# Substitutions in a minibinder against dynein light chain

The target is dynein light chain from Oligohymenophorea.

Target sequence: MSDENQDEQQFQPEEAEKQIVLYIEKVLQGKPYKEDMVPHQINEICEQTLEYLIKQQKPYKYIVNCMIMQSTGSGACATQSCYWDSVTDHIVTVKWPKENKEYAKNQLSAVVTVFATCLITNH

Starting binder sequence: SREREREREREEFRRLMELAERALEMTKEQLKSEGLDGDAPWERIEEELDESGVLTVTFRVPPGMFVQIRIY

In silico complex, binder last:
């Protein structure tokens, strides 16, 4: 109840993951891999992701890292989801496509990682 | 004190740059673990600091990969 008010000021990884998945899908779903288009696609995903984070108006600085790669079937697998766990106050990793069934339908795959560092003054 | 505030801003920037460097290194390690040449020259194809203070750096990483980092 009232004890949870402080959590509304903290970074909320589940909501961020939902938004990031939507941005990836808008940009990459159903698209062929075209090397000339990927710089635009990666710009779109990262720009929307960072804009979402900034609009939350929480006391965080952000680093958004995005990898887009031609799907080879080998796999954006579970190992990528643990990729950034040692570095930051909060880390969120979104792997797309999420499901193994979807890999065969897509020529592109992506991993978006958000690092959020809190700037709260302790003294 | 304005001196403490400026020192904190410098520390925050340095911490952000350290995190960005770690993110880049982890990406390179992931590439090597997947059998890609993490030591091949990454081609920097975009580097931009906009008026809002967002730094964007984009790399082409053969074969068939691109990496972008944005820092705010």

None of these binders has been made or tested, so all structures and binding effects are computed predictions.

## Step 1: E46M

With the starting binder as the reference, what does E46M do in its first strand?

Prediction: Predicted affinity is essentially unchanged. Glutamate and methionine both only graze the target's N43, so the charge here seems to matter little. The reference stays.

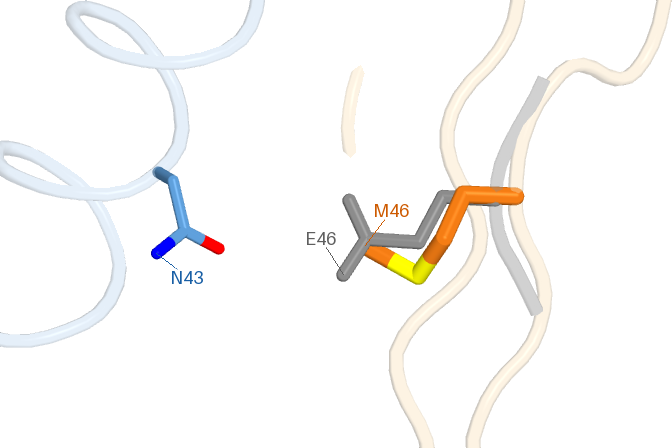
Binder substitution E46M near target N43, with the old side chain gray, the new one orange and target residues blue. Each close-up shows one of several predicted models, with close polar atoms joined by dashes; only those that persist from model to model count as bonds in the text.

## Step 2: F66Y and Q68N

How do F66Y and Q68N fare in the binder's third strand?

Prediction: Predicted affinity decreases, and both are dropped. Tyrosine keeps phenylalanine's packing on target E35, V38 and P39 and adds a hydrogen bond to the E35 backbone. The shorter N68 still hydrogen-bonds to target N43 but no longer packs against it. That lost reach may matter, though neither substitution is tried alone.

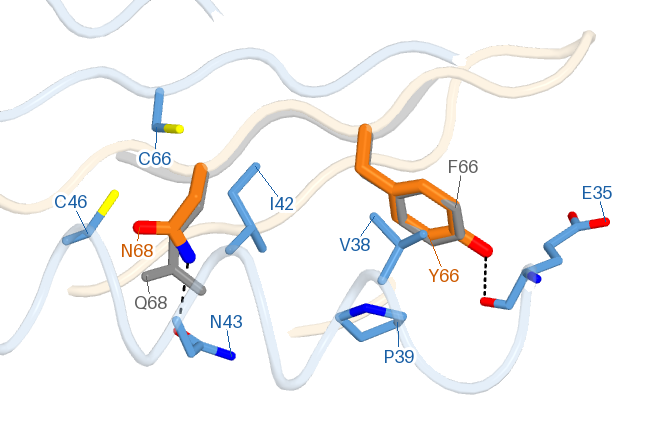
F66Y and Q68N with target E35, V38, P39, I42, N43 and C46.

## Step 3: V67L and Y72Q

What follows from V67L in the third strand and Y72Q at the binder's C-terminus?

Prediction: Predicted affinity is higher, and this design becomes the reference. Leucine, like valine, packs on target M67, and its extra length may suit that flexible, nonpolar partner. Q72 gives up tyrosine's contact with target L50 but retains packing on I54 and backbone pairing with Y62. Either substitution could account for the gain.

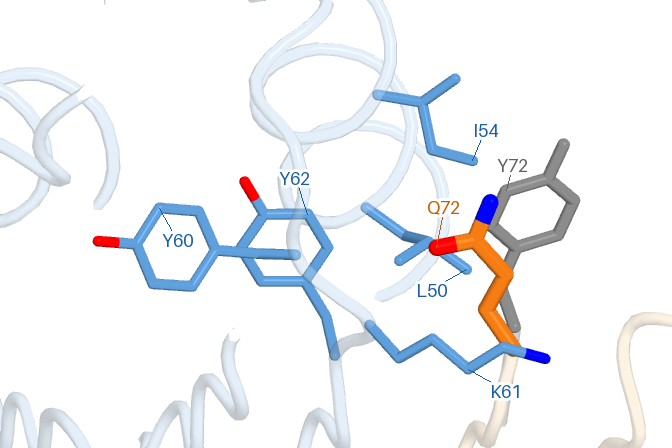
Y72Q with target L50, I54 and Y62.

## Step 4: F66E and R70N

What happens with F66E and R70N, both in the third strand?

Prediction: Predicted affinity decreases sharply, so the reference stands. E66 trades packing on target E35 and V38 for I42, and its negative charge may sit poorly near E35. N70 loses arginine's hydrogen bonds to target N43 and its packing on E47.

Binder E46 and Q68 also lose hydrogen bonds to N43, and binder R60 its salt bridge to E35. New packing by the binder's helix on target F115 and M67 apparently cannot compensate.

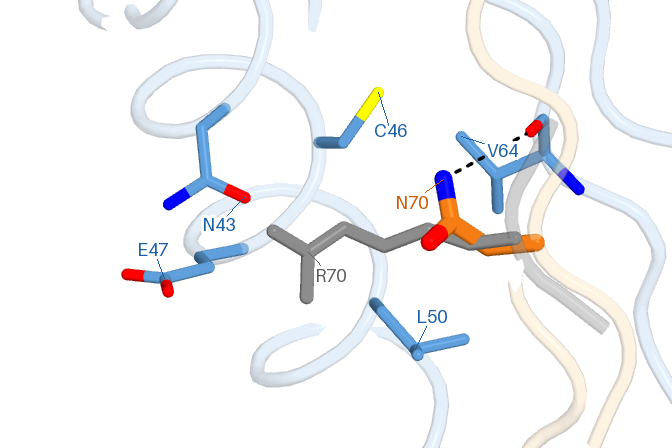
R70N with target N43, C46, E47 and L50.

## Step 5: M65Q and I69G

How does the third strand respond to M65Q and I69G?

Prediction: Predicted affinity is far lower, and both are discarded. No reliable bound arrangement emerges. In the reference, binder M65 packs on target M67 and M69, while I69 only brushes target I63, V64 and N65. Glutamine may suit the methionines poorly, or glycine may loosen the strand.

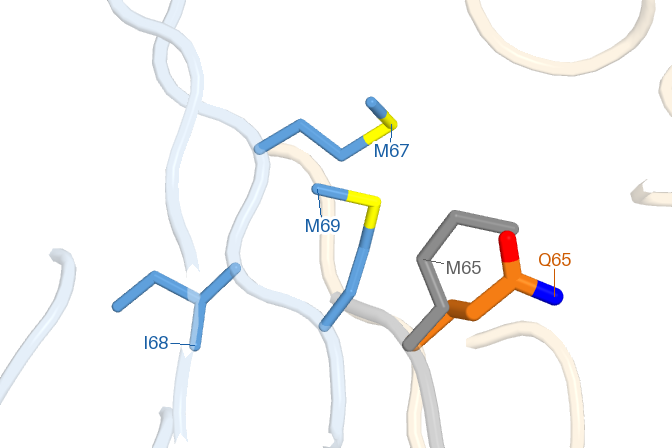
M65Q with target M67, I68 and M69.

## Step 6: R15K and M65Y

What is the effect of R15K in the binder's first helix, with M65Y in its third strand?

Prediction: Predicted affinity decreases, leaving the reference in place. R15 has no stable target contact in the reference, and lysine only skims target T117. Y65 keeps target M69 but loses M67. Binder G64 exchanges its backbone bond with target Q70 for one with Y33, and binder M26 gains packing on F115. A rigid ring may fit here less well than methionine, but the pair leaves the cause open.

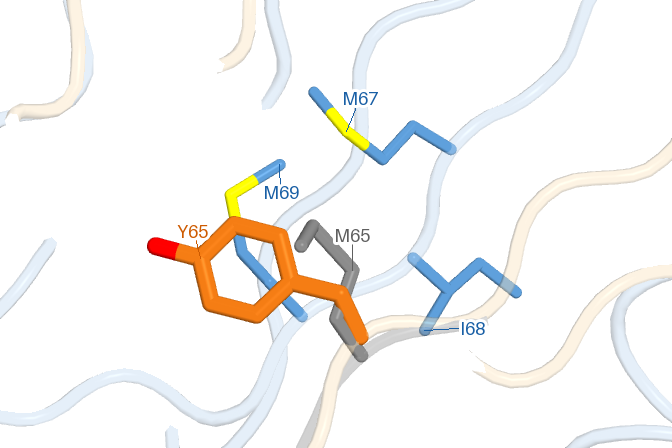
M65Y with target M67, I68 and M69.

## Step 7: F66H

What does F66H do on its own?

Prediction: Predicted affinity holds steady, and the reference is retained. The smaller, more polar ring still packs on target V38 and P39, and the backbone still pairs with I68. Packing on target E35 disappears, which suggests it is dispensable.

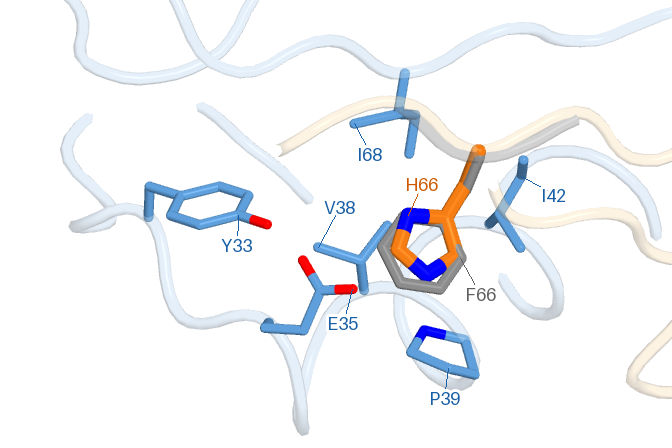
F66H with target E35, V38, P39 and I68.

## Step 8: I69S

How does I69S affect the third strand's interaction with the target?

Prediction: There is no clear change in predicted affinity, so I69 stays. Serine replaces faint contacts with a hydrogen bond to target N65, perhaps merely repaying the cost of shedding water. A large hydrophobic side chain appears unnecessary here.

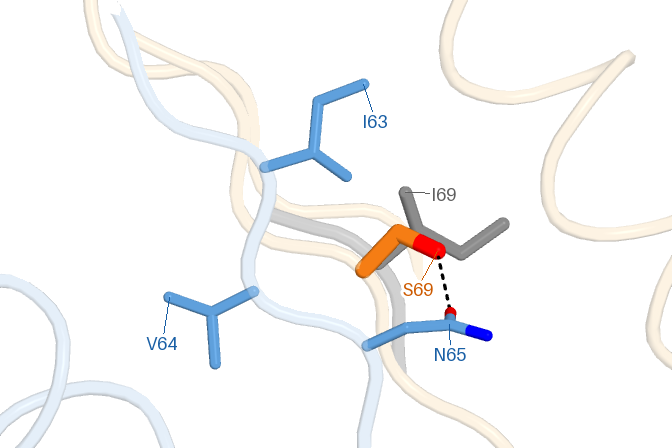
I69S with target I63, V64 and N65.

## Step 9: R22E

What does the charge reversal R22E do in the first helix?

Prediction: Predicted affinity is about the same, and the reference stays. Arginine packs on and hydrogen-bonds to target Y83, whereas glutamate only grazes W84. The Y83 contact seems to contribute little.

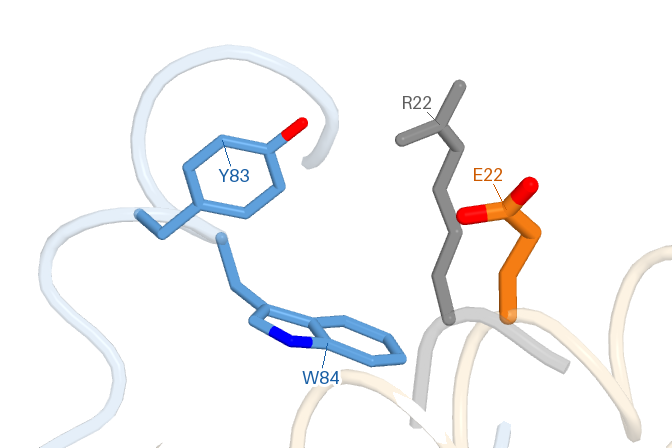
R22E with target Y83 and W84.

## Step 10: R22V

What about R22V, which puts a small nonpolar residue there?

Prediction: Predicted affinity is again level with the reference, which is kept. Valine loses target Y83 and finds no lasting partner. With positive, negative and nonpolar residues faring alike, this position looks peripheral.

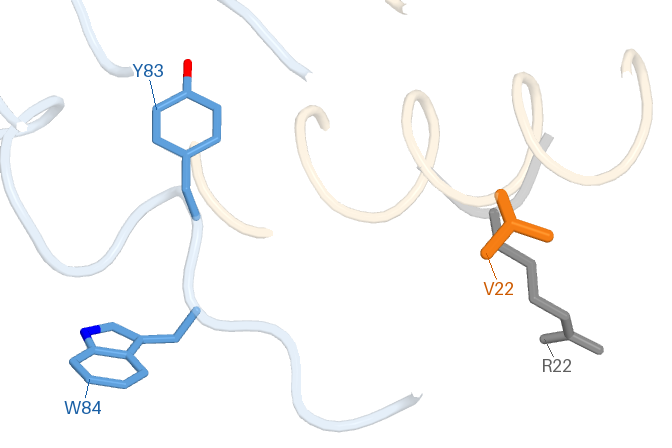
R22V with target Y83 and W84.

## Step 11: R70F

How does R70F fare in the third strand?

Prediction: Predicted affinity is lower, so arginine remains. Phenylalanine preserves packing on target C46, E47 and L50 and backbone pairing with V64, but cannot make arginine's hydrogen bonds to N43. Binder E46 loses its bond to N43 too. This site appears to need a polar tip as well as a long, packable side chain.

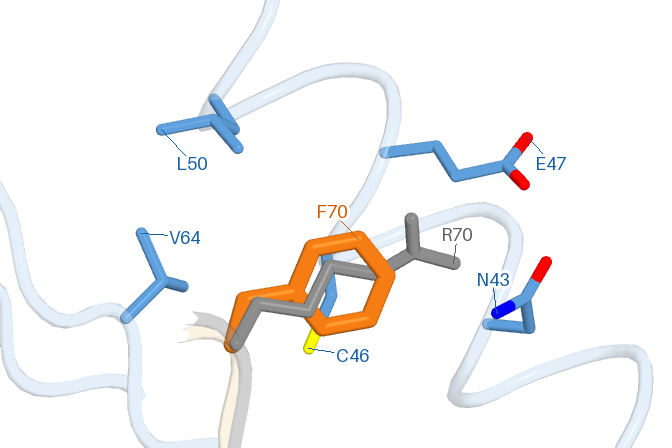
R70F with target N43, C46, E47 and L50.

## Step 12: F66N

What results from F66N, which replaces the ring with a small amide?

Prediction: Predicted affinity increases, making this the new reference. Asparagine keeps packing on target V38 and backbone pairing with I68, while releasing E35 and P39.

Elsewhere, binder M26 gains packing on target F115, T27 packs on target M67, and G64 makes a backbone hydrogen bond to target Y33. Binder E46 loses its bond to N43, and binder M65 leaves target M69. A small neutral residue may let the binder settle better, but the same new contacts appear in steps 4 or 6, so they cannot alone explain the gain.

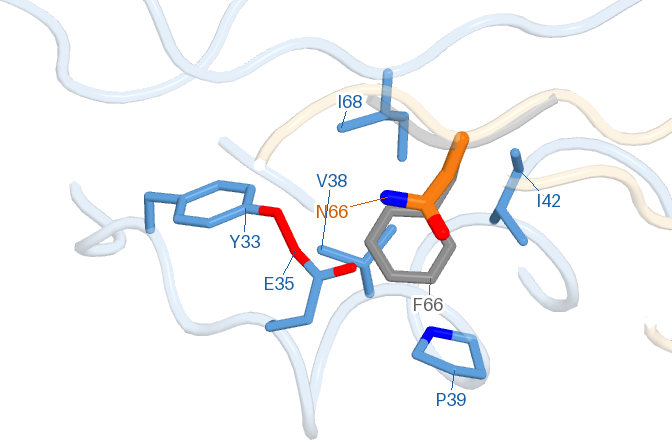
F66N with target Y33, E35, V38, P39 and I68.

## Step 13: T27S

What does removing a methyl group through T27S do in the first helix?

Prediction: Predicted affinity decreases, and threonine is kept. Serine preserves the hydrogen bond to target N65 but loses packing on M67. Threonine's methyl group probably lets one residue serve both partners.

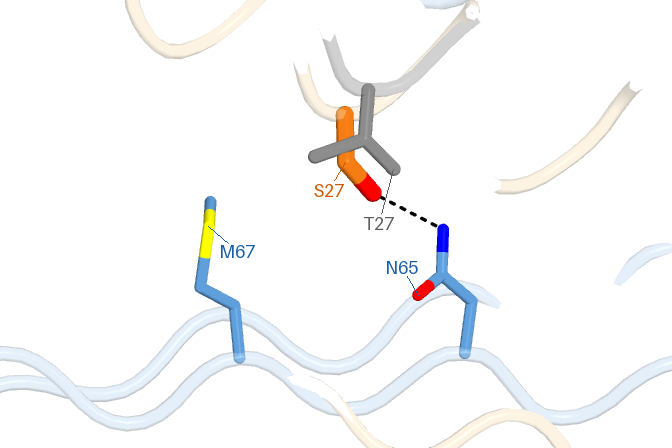
T27S with target N65 and M67.

## Step 14: A23I

How does the bulkier A23I fare in the same helix?

Prediction: Predicted affinity barely moves, so the reference stands. Alanine only brushes target N65, while isoleucine packs on I63. Binder E34 gains a hydrogen bond to the target's Q80 backbone, and Q72 engages target Y62 more closely. However, binder T27 loses its bond to N65, which may offset these gains.

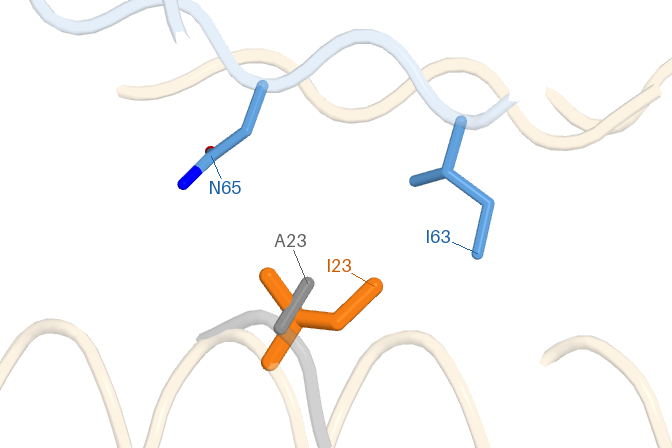
A23I with target I63 and N65.

## Step 15: L67H

What is the outcome of L67H in the third strand?

Prediction: Predicted affinity is much lower, and leucine stays. The model finds no dependable way to place the binder. Valine and leucine both pack on target M67, so a rigid, polar ring probably disrupts a hydrophobic contact.

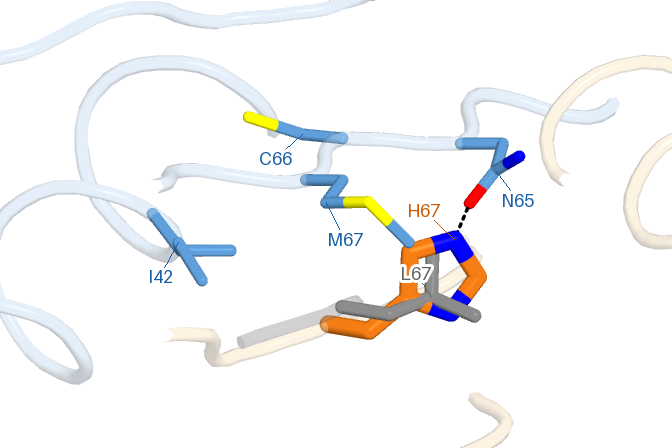
L67H with target N65, C66 and M67.

## Step 16: L31V and R70L

What happens when L31V in the first helix accompanies R70L?

Prediction: Predicted affinity decreases steeply, and neither is adopted. The bound position becomes uncertain. In the reference, binder L31 packs on target M67, and R70 hydrogen-bonds to N43 and forms a salt bridge with E47. Leucine can make neither polar bond, consistent with step 11, and the shorter valine may add to the loss.

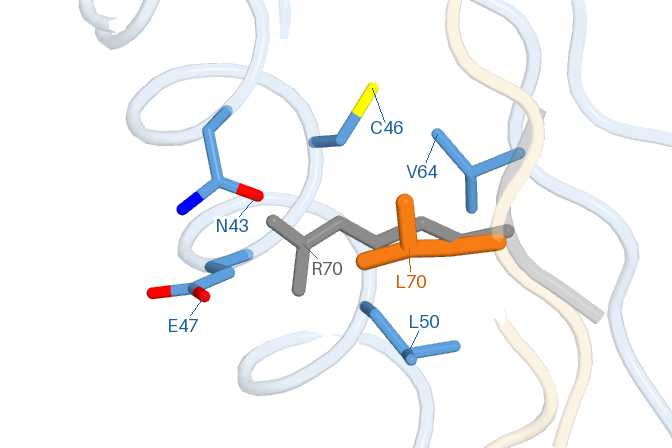
R70L with target N43, C46, E47 and L50.

## Step 17: L19M and E34I

How do L19M and E34I fare in the first helix?

Prediction: Predicted affinity is far lower, so the reference is retained. Binder position 19 switches its packing from target W84 to I63. E34 packs on target C77 and hydrogen-bonds to the A78 backbone, whereas isoleucine cannot form that bond and only skims the loop. Binder Q68 also loses packing on N43. Either end of the helix could be responsible.

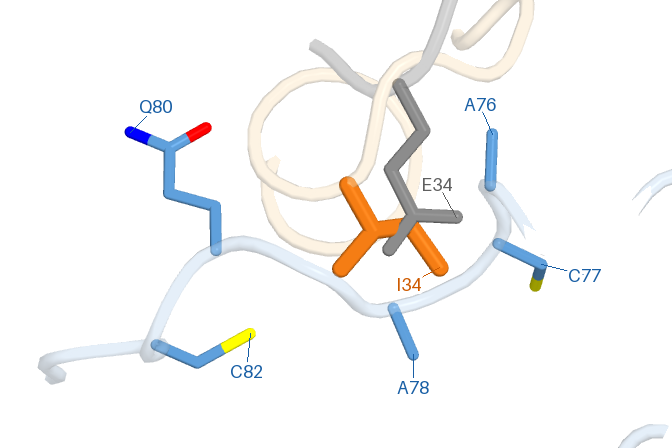
E34I with target A76, C77, A78 and Q80.

## What this target wants from a binder

The best design by predicted affinity comes from step 12 and carries F66N, V67L and Y72Q.

Final binder sequence: SREREREREREEFRRLMELAERALEMTKEQLKSEGLDGDAPWERIEEELDESGVLTVTFRVPPGMNLQIRIQ

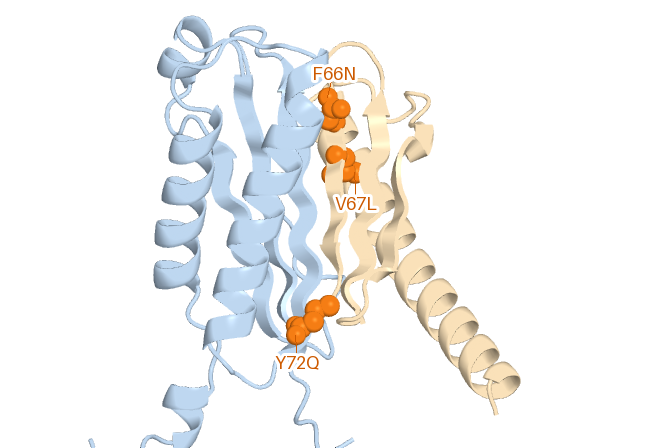
The final complex, with the target pale blue, the binder pale orange and side chains changed from the start as orange spheres.

The predictions favor a binder strand that pairs with the target's backbone, through binder positions 64, 66, 68, 70 and 72, supported by a helix. Target M67 draws nonpolar packing from binder L67, L31 and T27, whose hydroxyl also bonds to target N65. Along the target's helix, the favored residues are a small, neutral asparagine at binder position 66 and long polar side chains at 68 and 70, with glutamine reaching N43 and arginine reaching N43 and E47.

Binder L19, M65 and E34 are worth keeping, as are L31 and Q68, though the evidence comes only from paired substitutions. Positions 22, 23, 46 and 69 tolerate the single changes tried. The predictions argue against histidine at 67, serine at 27 and nonpolar residues at 70, and, less certainly, against glutamate at 66 and glycine at 69.